Scientist: The target is the tRNA-binding domain of methionine--tRNA ligase from Bdellovibrio bacteriovorus: DFDKVDLRIGQVIEAEEIKEADKLLRLKIDIGEGQIRQIISGIKAAYKPEQLVGRKVLVCVNLKPRKMKFGMSEGMVLAAGTGGSDLFVLSADDGAQVGQRVK

The starting minibinder is: MKVDLPKLISVRDIIDAVQAALDYLDAHPELVLLDVFLGVEDGELYAYPLFYRDADDVVVQVKMKFGRGPDGRLVLLSQKEEESR

Here is the predicted structure of the unmutated complex.
């Protein structure tokens, strides 16, 4: 019953603020197998871009891509917390394999 | 990385919580799912999916409270929407 939601370890290779959106960051995340995903995430109140680049994070990779006025969002990161600044992005150690499925 | 809590949260629980957020999205086609945040309050699992509405630049957060059915799977008990810009 896990085939509807696909969770993988991804590595953030690029992060930037979306200047016209107070709450949003644009992320580029390597999810393995040569795939880089753009993901738009509402974690700006908790994280500056420089805190994210290089970090290995838990990503849902099988969402239908959504077109936003800021570009496509092709997945989502997962975090513990309630929102706003009360967030802790779910992360993996440096040795974790990019693209590894979490099951 | 697993969360190690006295009441264990499994990968299946995470997947079920994400599925609840996707079900909400299906009923609200004007929204885009951004994130699913996960928390525990008073021993109860919550999900806090975060959505964006392009038309008016509103962030919609839903607080979803879960219980467990007879098979141990999460069951959505209630939800409450909050909006901000």
């Amino acid at each position: 019953d896990f085939d509807k939601v696909d969770l993988r370890i991804g590595q953030v290779i690029e992060a930037e603020e979306i200047k016209e959106a107070d709450k949003l960051l644009r992320l580029k995340i390597d999810i393995g197998e040569g795939q880089i995903r753009q993901i738009i995430s509402g974690i700006k109140a908790a994280y500056k871009p420089e805190q994210l680049v290089g970090r290995k994070v838990l990503v849902c990779v099988n969402l239908k891509p959504r077109k936003m006025k800021f570009g496509m969002s092709e997945g989502m990161v997962l975090a513990a917390g309630t929102g706003g600044s009360d967030l802790f992005v779910l992360s993996a150690d440096d040795g974790a394999q990019v693209g590894q499925r979490v099951k | 990385m697993k969360v190690d809590l006295p009441k264990l949260i499994s990968v299946r629980d995470i997947i079920d919580a994400v599925q609840a957020a996707l079900d909400y999205l299906d009923a609200h086609p004007e929204l885009v799912l951004l994130d699913v945040f996960l928390g525990v309050e008073d021993g109860e699992l919550y999900a806090y999916p975060l959505f964006y509405r392009d038309a008016d630049d509103v962030v919609v957060q839903v607080k979803m409270k879960f219980g467990r059915g007879p098979d141990g799977r999460l069951v959505l008990l209630s939800q409450k929407e909050e909006e901000s810009r």

All structures and outcomes discussed here are computed, not measured in an experiment.

What happens in the first round, with alanine in place of the binder's Leu34 and lysine in place of its Asp57?

Colleague: Predicted affinity decreases sharply. On the binder's first strand, Leu34 rests against target Leu24 and Met68, whereas alanine only grazes the target. On the third strand, Asp57 forms a salt bridge with target Lys69, and lysine puts like charges together instead. Either change could be responsible, and neither is kept.

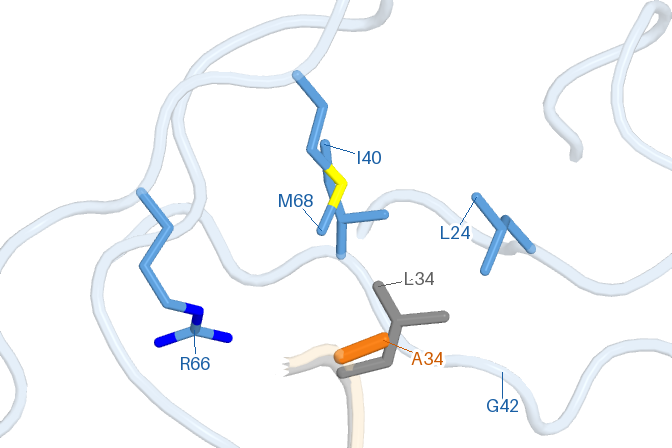
Alanine in place of binder Leu34 near target Leu24, Ile40 and Met68, with the old side chain gray, the new one orange and target residues blue. These views use one predicted model apiece and draw its polar contacts as dashes; the text goes by what most predictions agree on, which may be fewer bonds.

Scientist: What about glutamine in place of Glu41, with lysine in place of Arg73?

Colleague: Predicted affinity holds steady. Glu41, on the first strand, only brushes target Thr82, and glutamine makes no lasting contact. Neither residue at position 73, on the fourth strand, engages the target. The starting design stays.

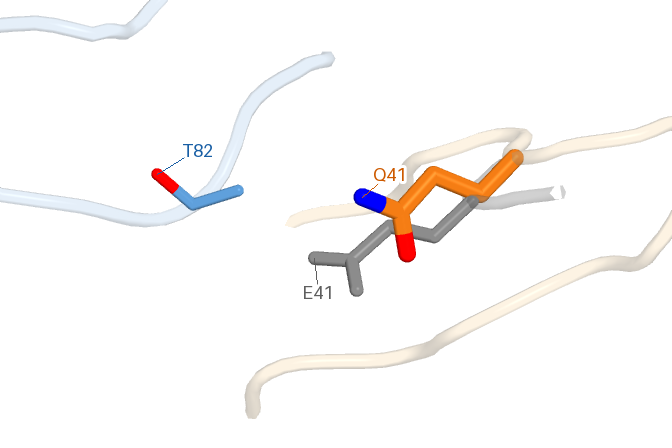
Glutamine in place of binder Glu41, near target Thr82.

Scientist: And phenylalanine in place of Leu50?

Colleague: That decreases predicted affinity. Leucine on the second strand lies against target Gly42, while the ring meets target Gly83 instead. Glycine leaves the backbone exposed for close packing, and leucine may fit that surface better.

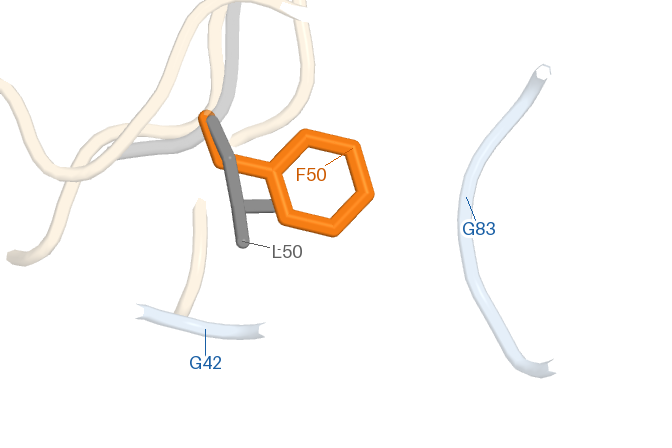
Phenylalanine in place of binder Leu50, with target Gly42 and Gly83.

Scientist: How does valine in place of Asp57 fare?

Colleague: Predicted affinity is about the same. Valine trades the salt bridge for packing against target Lys69, and binder Asp54 gains a backbone hydrogen bond to that lysine. These contacts may offset the lost charge pair.

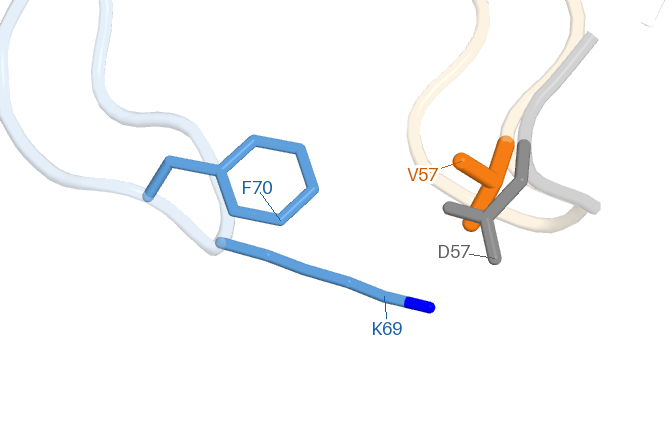
Valine in place of binder Asp57, beside target Lys69 and Phe70.

Scientist: What does phenylalanine in place of Tyr48 do?

Colleague: It leaves predicted affinity essentially unchanged. This second-strand tyrosine covers target Gly81 and Thr82, and phenylalanine retains the Thr82 contact, so the hydroxyl appears dispensable.

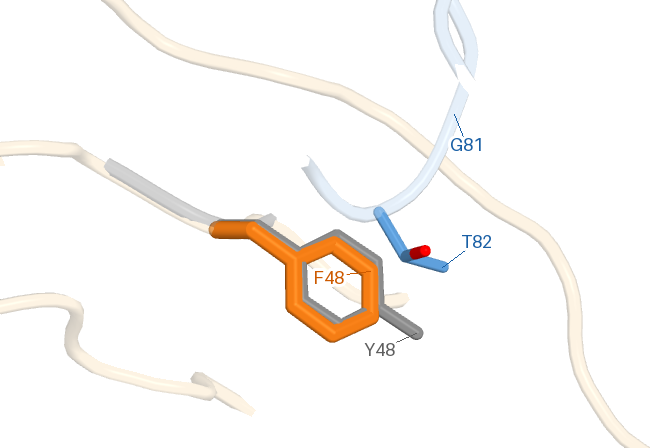
Phenylalanine in place of binder Tyr48, with target Gly81 and Thr82.

Scientist: And asparagine in place of Asp57?

Colleague: Predicted affinity stays level. The neutral amide hydrogen-bonds to target Lys69, replacing the salt bridge. Together with valine, it suggests that this position needs no negative charge, though a positive one could still hurt.

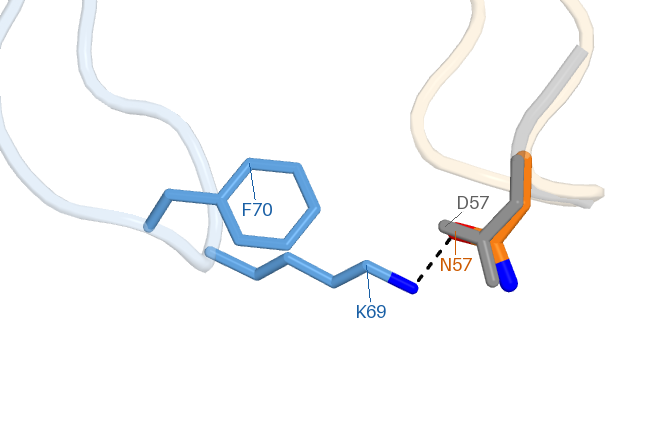
Asparagine in place of binder Asp57, beside target Lys69 and Phe70.

Scientist: What comes of isoleucine in place of Leu50?

Colleague: Predicted affinity decreases. Isoleucine loses hold of the target, although binder Leu31 gains a backbone hydrogen bond to target Arg66. Both replacements for Leu50 are hydrophobic and both miss target Gly42, so shape seems to matter. The start remains the best design so far.

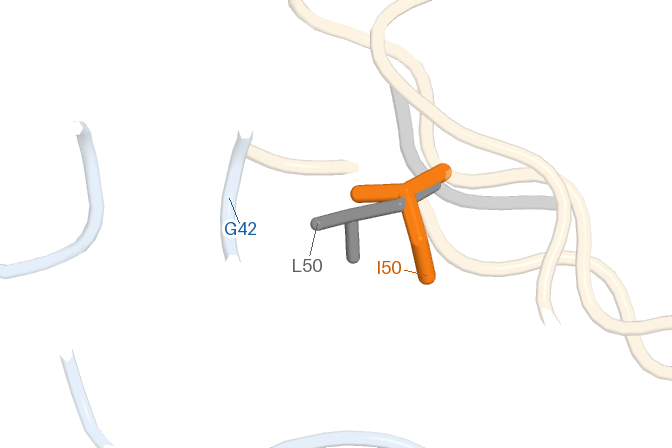
Isoleucine in place of binder Leu50, near target Gly42.

Scientist: The next round has leucine in place of Val3 and aspartate in place of Leu33. What happens?

Colleague: Predicted affinity increases, and both changes carry forward. Position 3, in a loop, has no lasting target contact either way. On the first strand, Leu33 touches target Met76. Aspartate keeps that contact, adds target Leu63 and Ser73, and hydrogen-bonds to Ser73 and the backbone of target Gly75, partners that suit a short carboxylate. In the binder's first helix, Val18 gains target Cys60 and Leu78, and Gln19 gains target Val5, while binder Leu34 loses target Met68. Aspartate's new bonds are a plausible explanation, but neither change is tested alone.

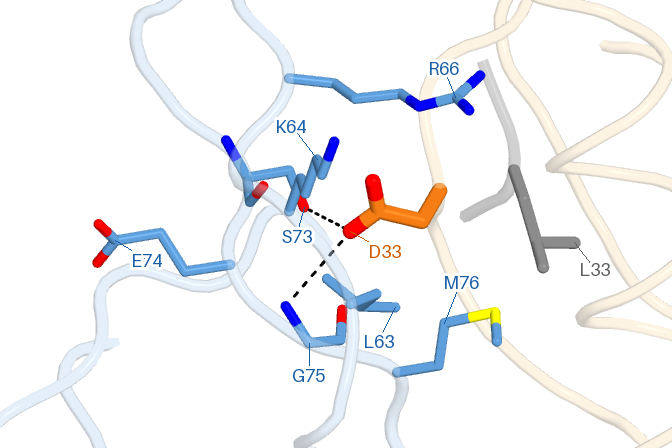
Aspartate in place of binder Leu33, among target Leu63, Ser73, Gly75 and Met76.

Scientist: On that design, what about glutamate in place of Phe37?

Colleague: There is a decrease in predicted affinity. The first-strand ring spans target Ile43, Ala79, Thr82, Gly83 and Leu87, while glutamate reaches only target Gly81, Gly83 and Leu87. Binder Asp33 and Asp35 lose contacts too. A charge probably suits this largely nonpolar patch poorly.

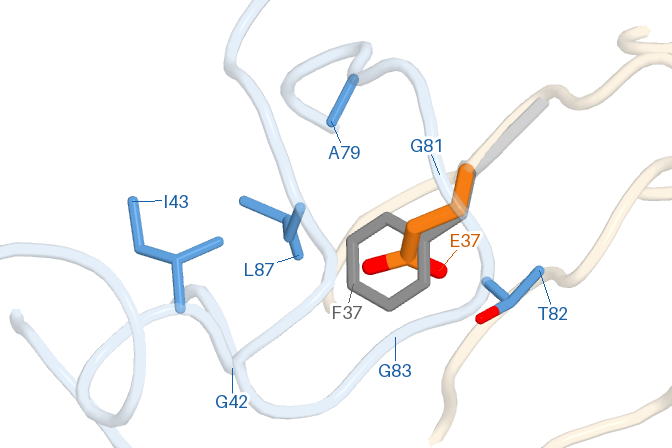
Glutamate in place of binder Phe37, among target Ile43, Ala79, Gly83 and Leu87.

Scientist: And arginine in place of Leu34?

Colleague: Predicted affinity decreases steeply. In the best design so far, leucine nestles against target Leu24 and Ile40. Arginine meets target Leu63 instead, and binder Val18 and Leu22 both lose target Cys60. The long, charged side chain seems unable to fill leucine's hydrophobic site.

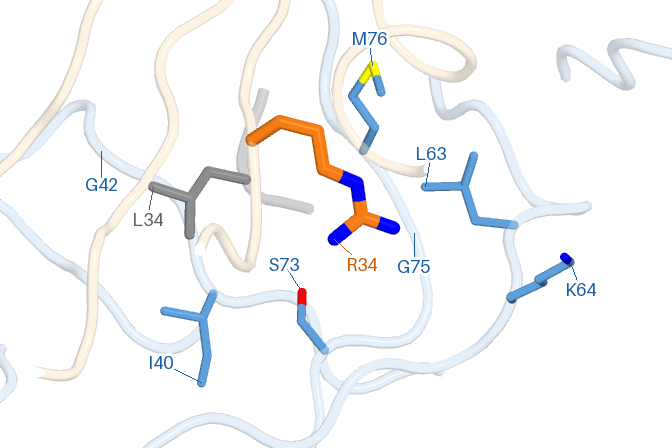
Arginine in place of binder Leu34, with target Ile40, Leu63 and Met76.

Scientist: How about tyrosine in place of Val59?

Colleague: This increases predicted affinity and becomes the best design so far. Valine on the third strand touches target Lys23, and the larger ring extends to target Leu24 as well. That wider coverage may outweigh the losses elsewhere: binder Leu50, Tyr52 and Arg85 give up contacts with target Gly42, Leu24 and Lys23, respectively. Leu50's contact with Gly42 is evidently not essential in this setting.

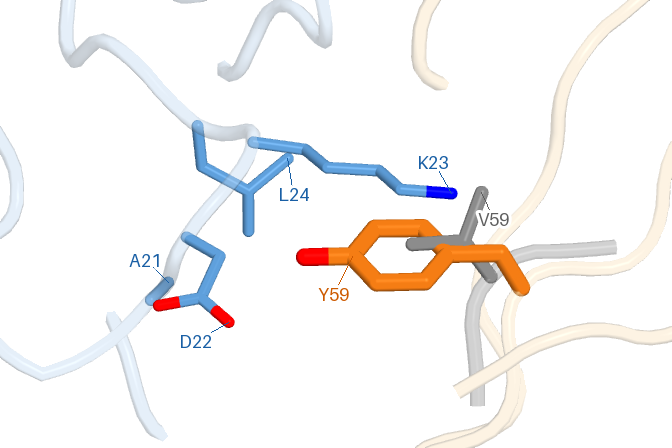
Tyrosine in place of binder Val59, beside target Lys23 and Leu24.

Scientist: What follows from tyrosine in place of Leu38?

Colleague: A large decrease in predicted affinity. This first-strand position keeps its backbone hydrogen bonds with target Ala79 and Gly81, and the ring adds packing against target Ala79, Ala80 and Leu90. However, binder Asp33 loses hydrogen bonds to target Ser73 and Gly75. The extra bulk may shift the strand, costing more than the added contacts provide.

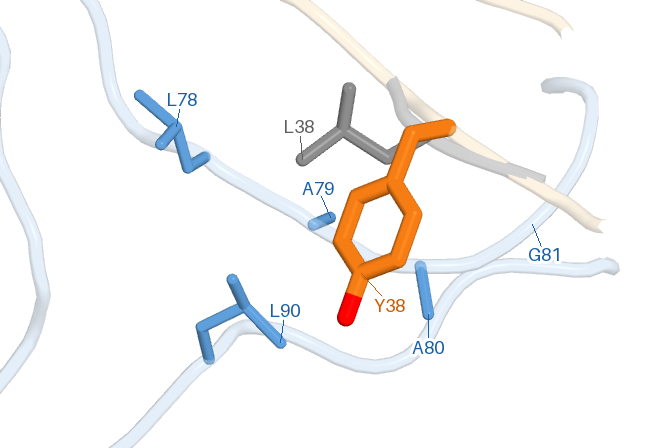
Tyrosine in place of binder Leu38, with target Ala79, Ala80, Gly81 and Leu90.

Scientist: And methionine in place of Arg73?

Colleague: Predicted affinity hardly moves, so arginine stays. In the best design so far it forms a salt bridge with target Asp1, which methionine forfeits. Binder Val18 and Phe37 lose some packing, while binder Tyr46 gains a hydrogen bond to the backbone of target Gly81. The bridge appears either minor or compensated.

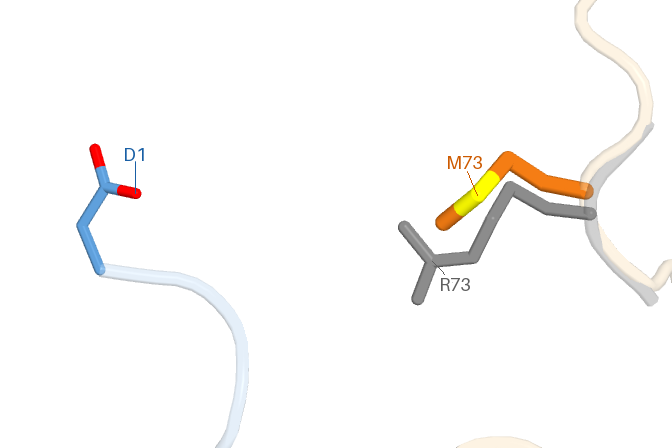
Methionine in place of binder Arg73, near target Asp1.

Scientist: What does aspartate in place of Leu34 give?

Colleague: Predicted affinity decreases greatly. Aspartate leaves target Leu24 and Ile40 to touch target Ser41 and hydrogen-bond to the backbone of target Gly42. Binder His28 and Asp33 lose backbone hydrogen bonds to target Arg66 and Ser73, though binder Tyr59 gains a bond to target Lys23. Alanine, arginine and aspartate all give up the Leu24 contact, which suggests a need for hydrophobic bulk here.

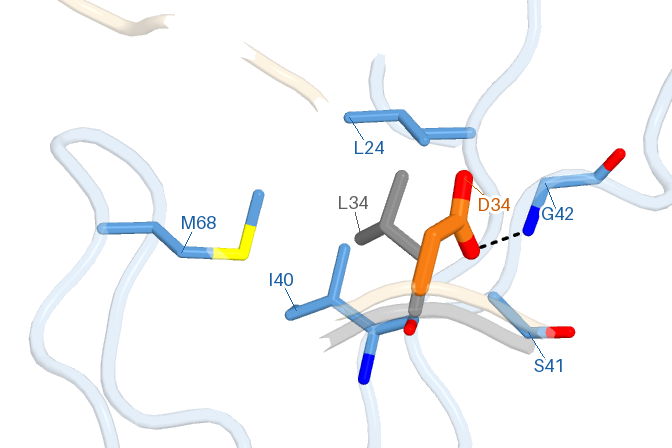
Aspartate in place of binder Leu34, among target Leu24, Ile40, Ser41 and Gly42.

Scientist: And the round with phenylalanine in place of Leu22?

Colleague: It brings a sharp decrease in predicted affinity. Leucine on the first helix fits against target Val5, Cys60 and Met76, whereas the ring contacts target Leu63 instead. Binder Leu34 regains target Met68, but binder Val18, His28 and Asp33 all lose contacts. The rigid ring may be too large for this site.

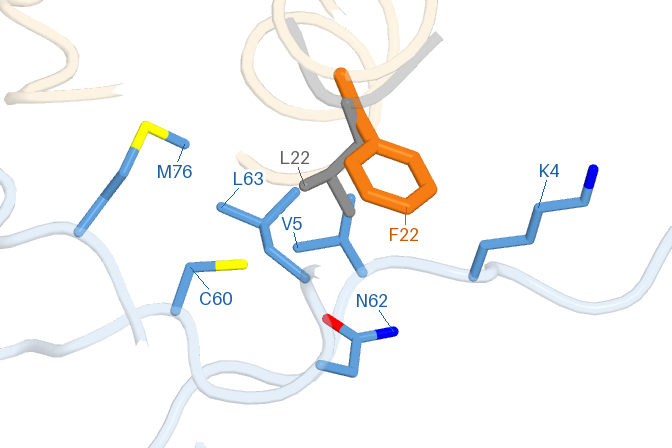
Phenylalanine in place of binder Leu22, with target Val5, Cys60, Leu63 and Met76.

Scientist: What about lysine in place of Arg12?

Colleague: Predicted affinity is much the same, and the change is not kept. Both side chains are positive, and neither makes a sustained target contact from this spot on the first helix.

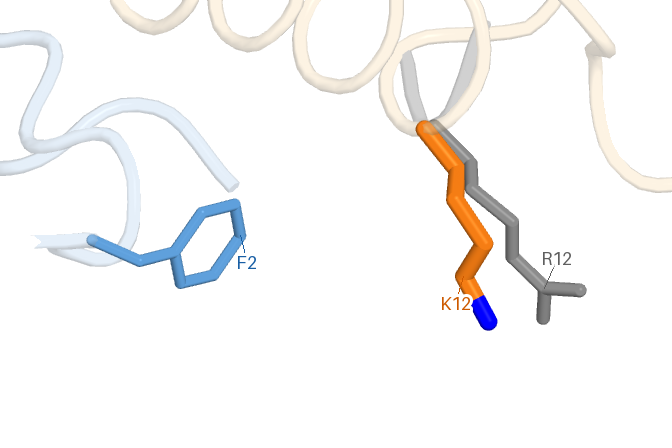
Lysine in place of binder Arg12, with target Phe2.

Scientist: And serine in place of Gly39?

Colleague: Predicted affinity increases, and serine is kept. Glycine on the first strand skims target Gly81, and serine only lightly touches that residue and target Thr82. Elsewhere, binder Asp54 gains a salt bridge and a backbone hydrogen bond with target Lys69. Serine might steady the strand, being less flexible than glycine, but its own contacts do not explain the gain.

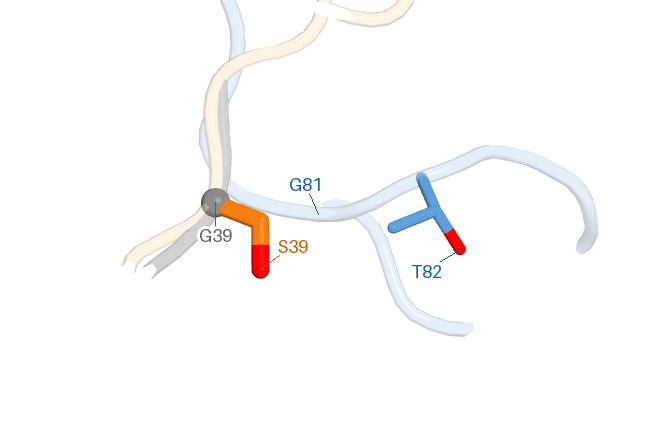
Serine in place of binder Gly39, beside target Gly81 and Thr82.

Scientist: Which design is best overall?

Colleague: The one with leucine in place of Val3, aspartate in place of Leu33, serine in place of Gly39 and tyrosine in place of Val59. Predicted affinity increases greatly over the start, and the interface is modelled with confidence. Its sequence is: MKLDLPKLISVRDIIDAVQAALDYLDAHPELVDLDVFLSVEDGELYAYPLFYRDADDVYVQVKMKFGRGPDGRLVLLSQKEEESR

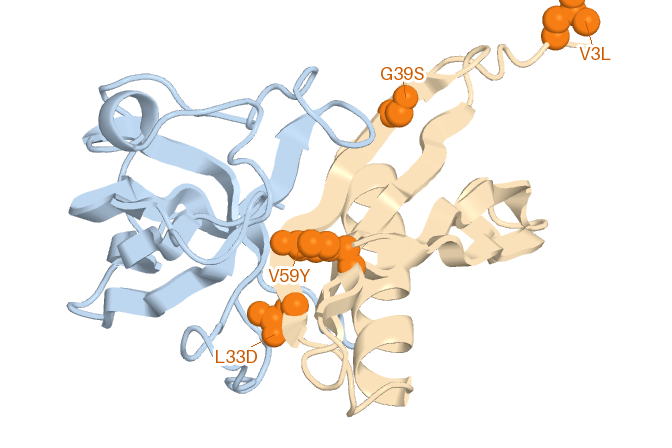
The whole final complex, with the target pale blue, the binder pale orange and side chains that differ from the start as orange spheres.

Scientist: So what does this target want from a binder?

Colleague: The predictions favor a first strand whose Val36 and Leu38 pair with the backbone of target Val77, Ala79 and Gly81. Along that binder strand, they favor hydrophobic leucine at 34, a nonpolar ring at 37 and serine over glycine at 39. Aspartates at 33 and 35 supply hydrogen bonds, although neither is tested in isolation. Beside the strand, binder Val18 and Leu22 offer aliphatic side chains to the patch around target Cys60. Leucine is preferred at binder position 50, and tyrosine at 59 covers target Lys23 and Leu24.

Binder positions 12, 41, 48 and 73 tolerate the replacements tried, and 57 accepts neutral ones. The predictions argue against a charge at 34, probably a very small residue there too, glutamate at 37, aromatic bulk at 22, 38 or 50, and isoleucine at 50.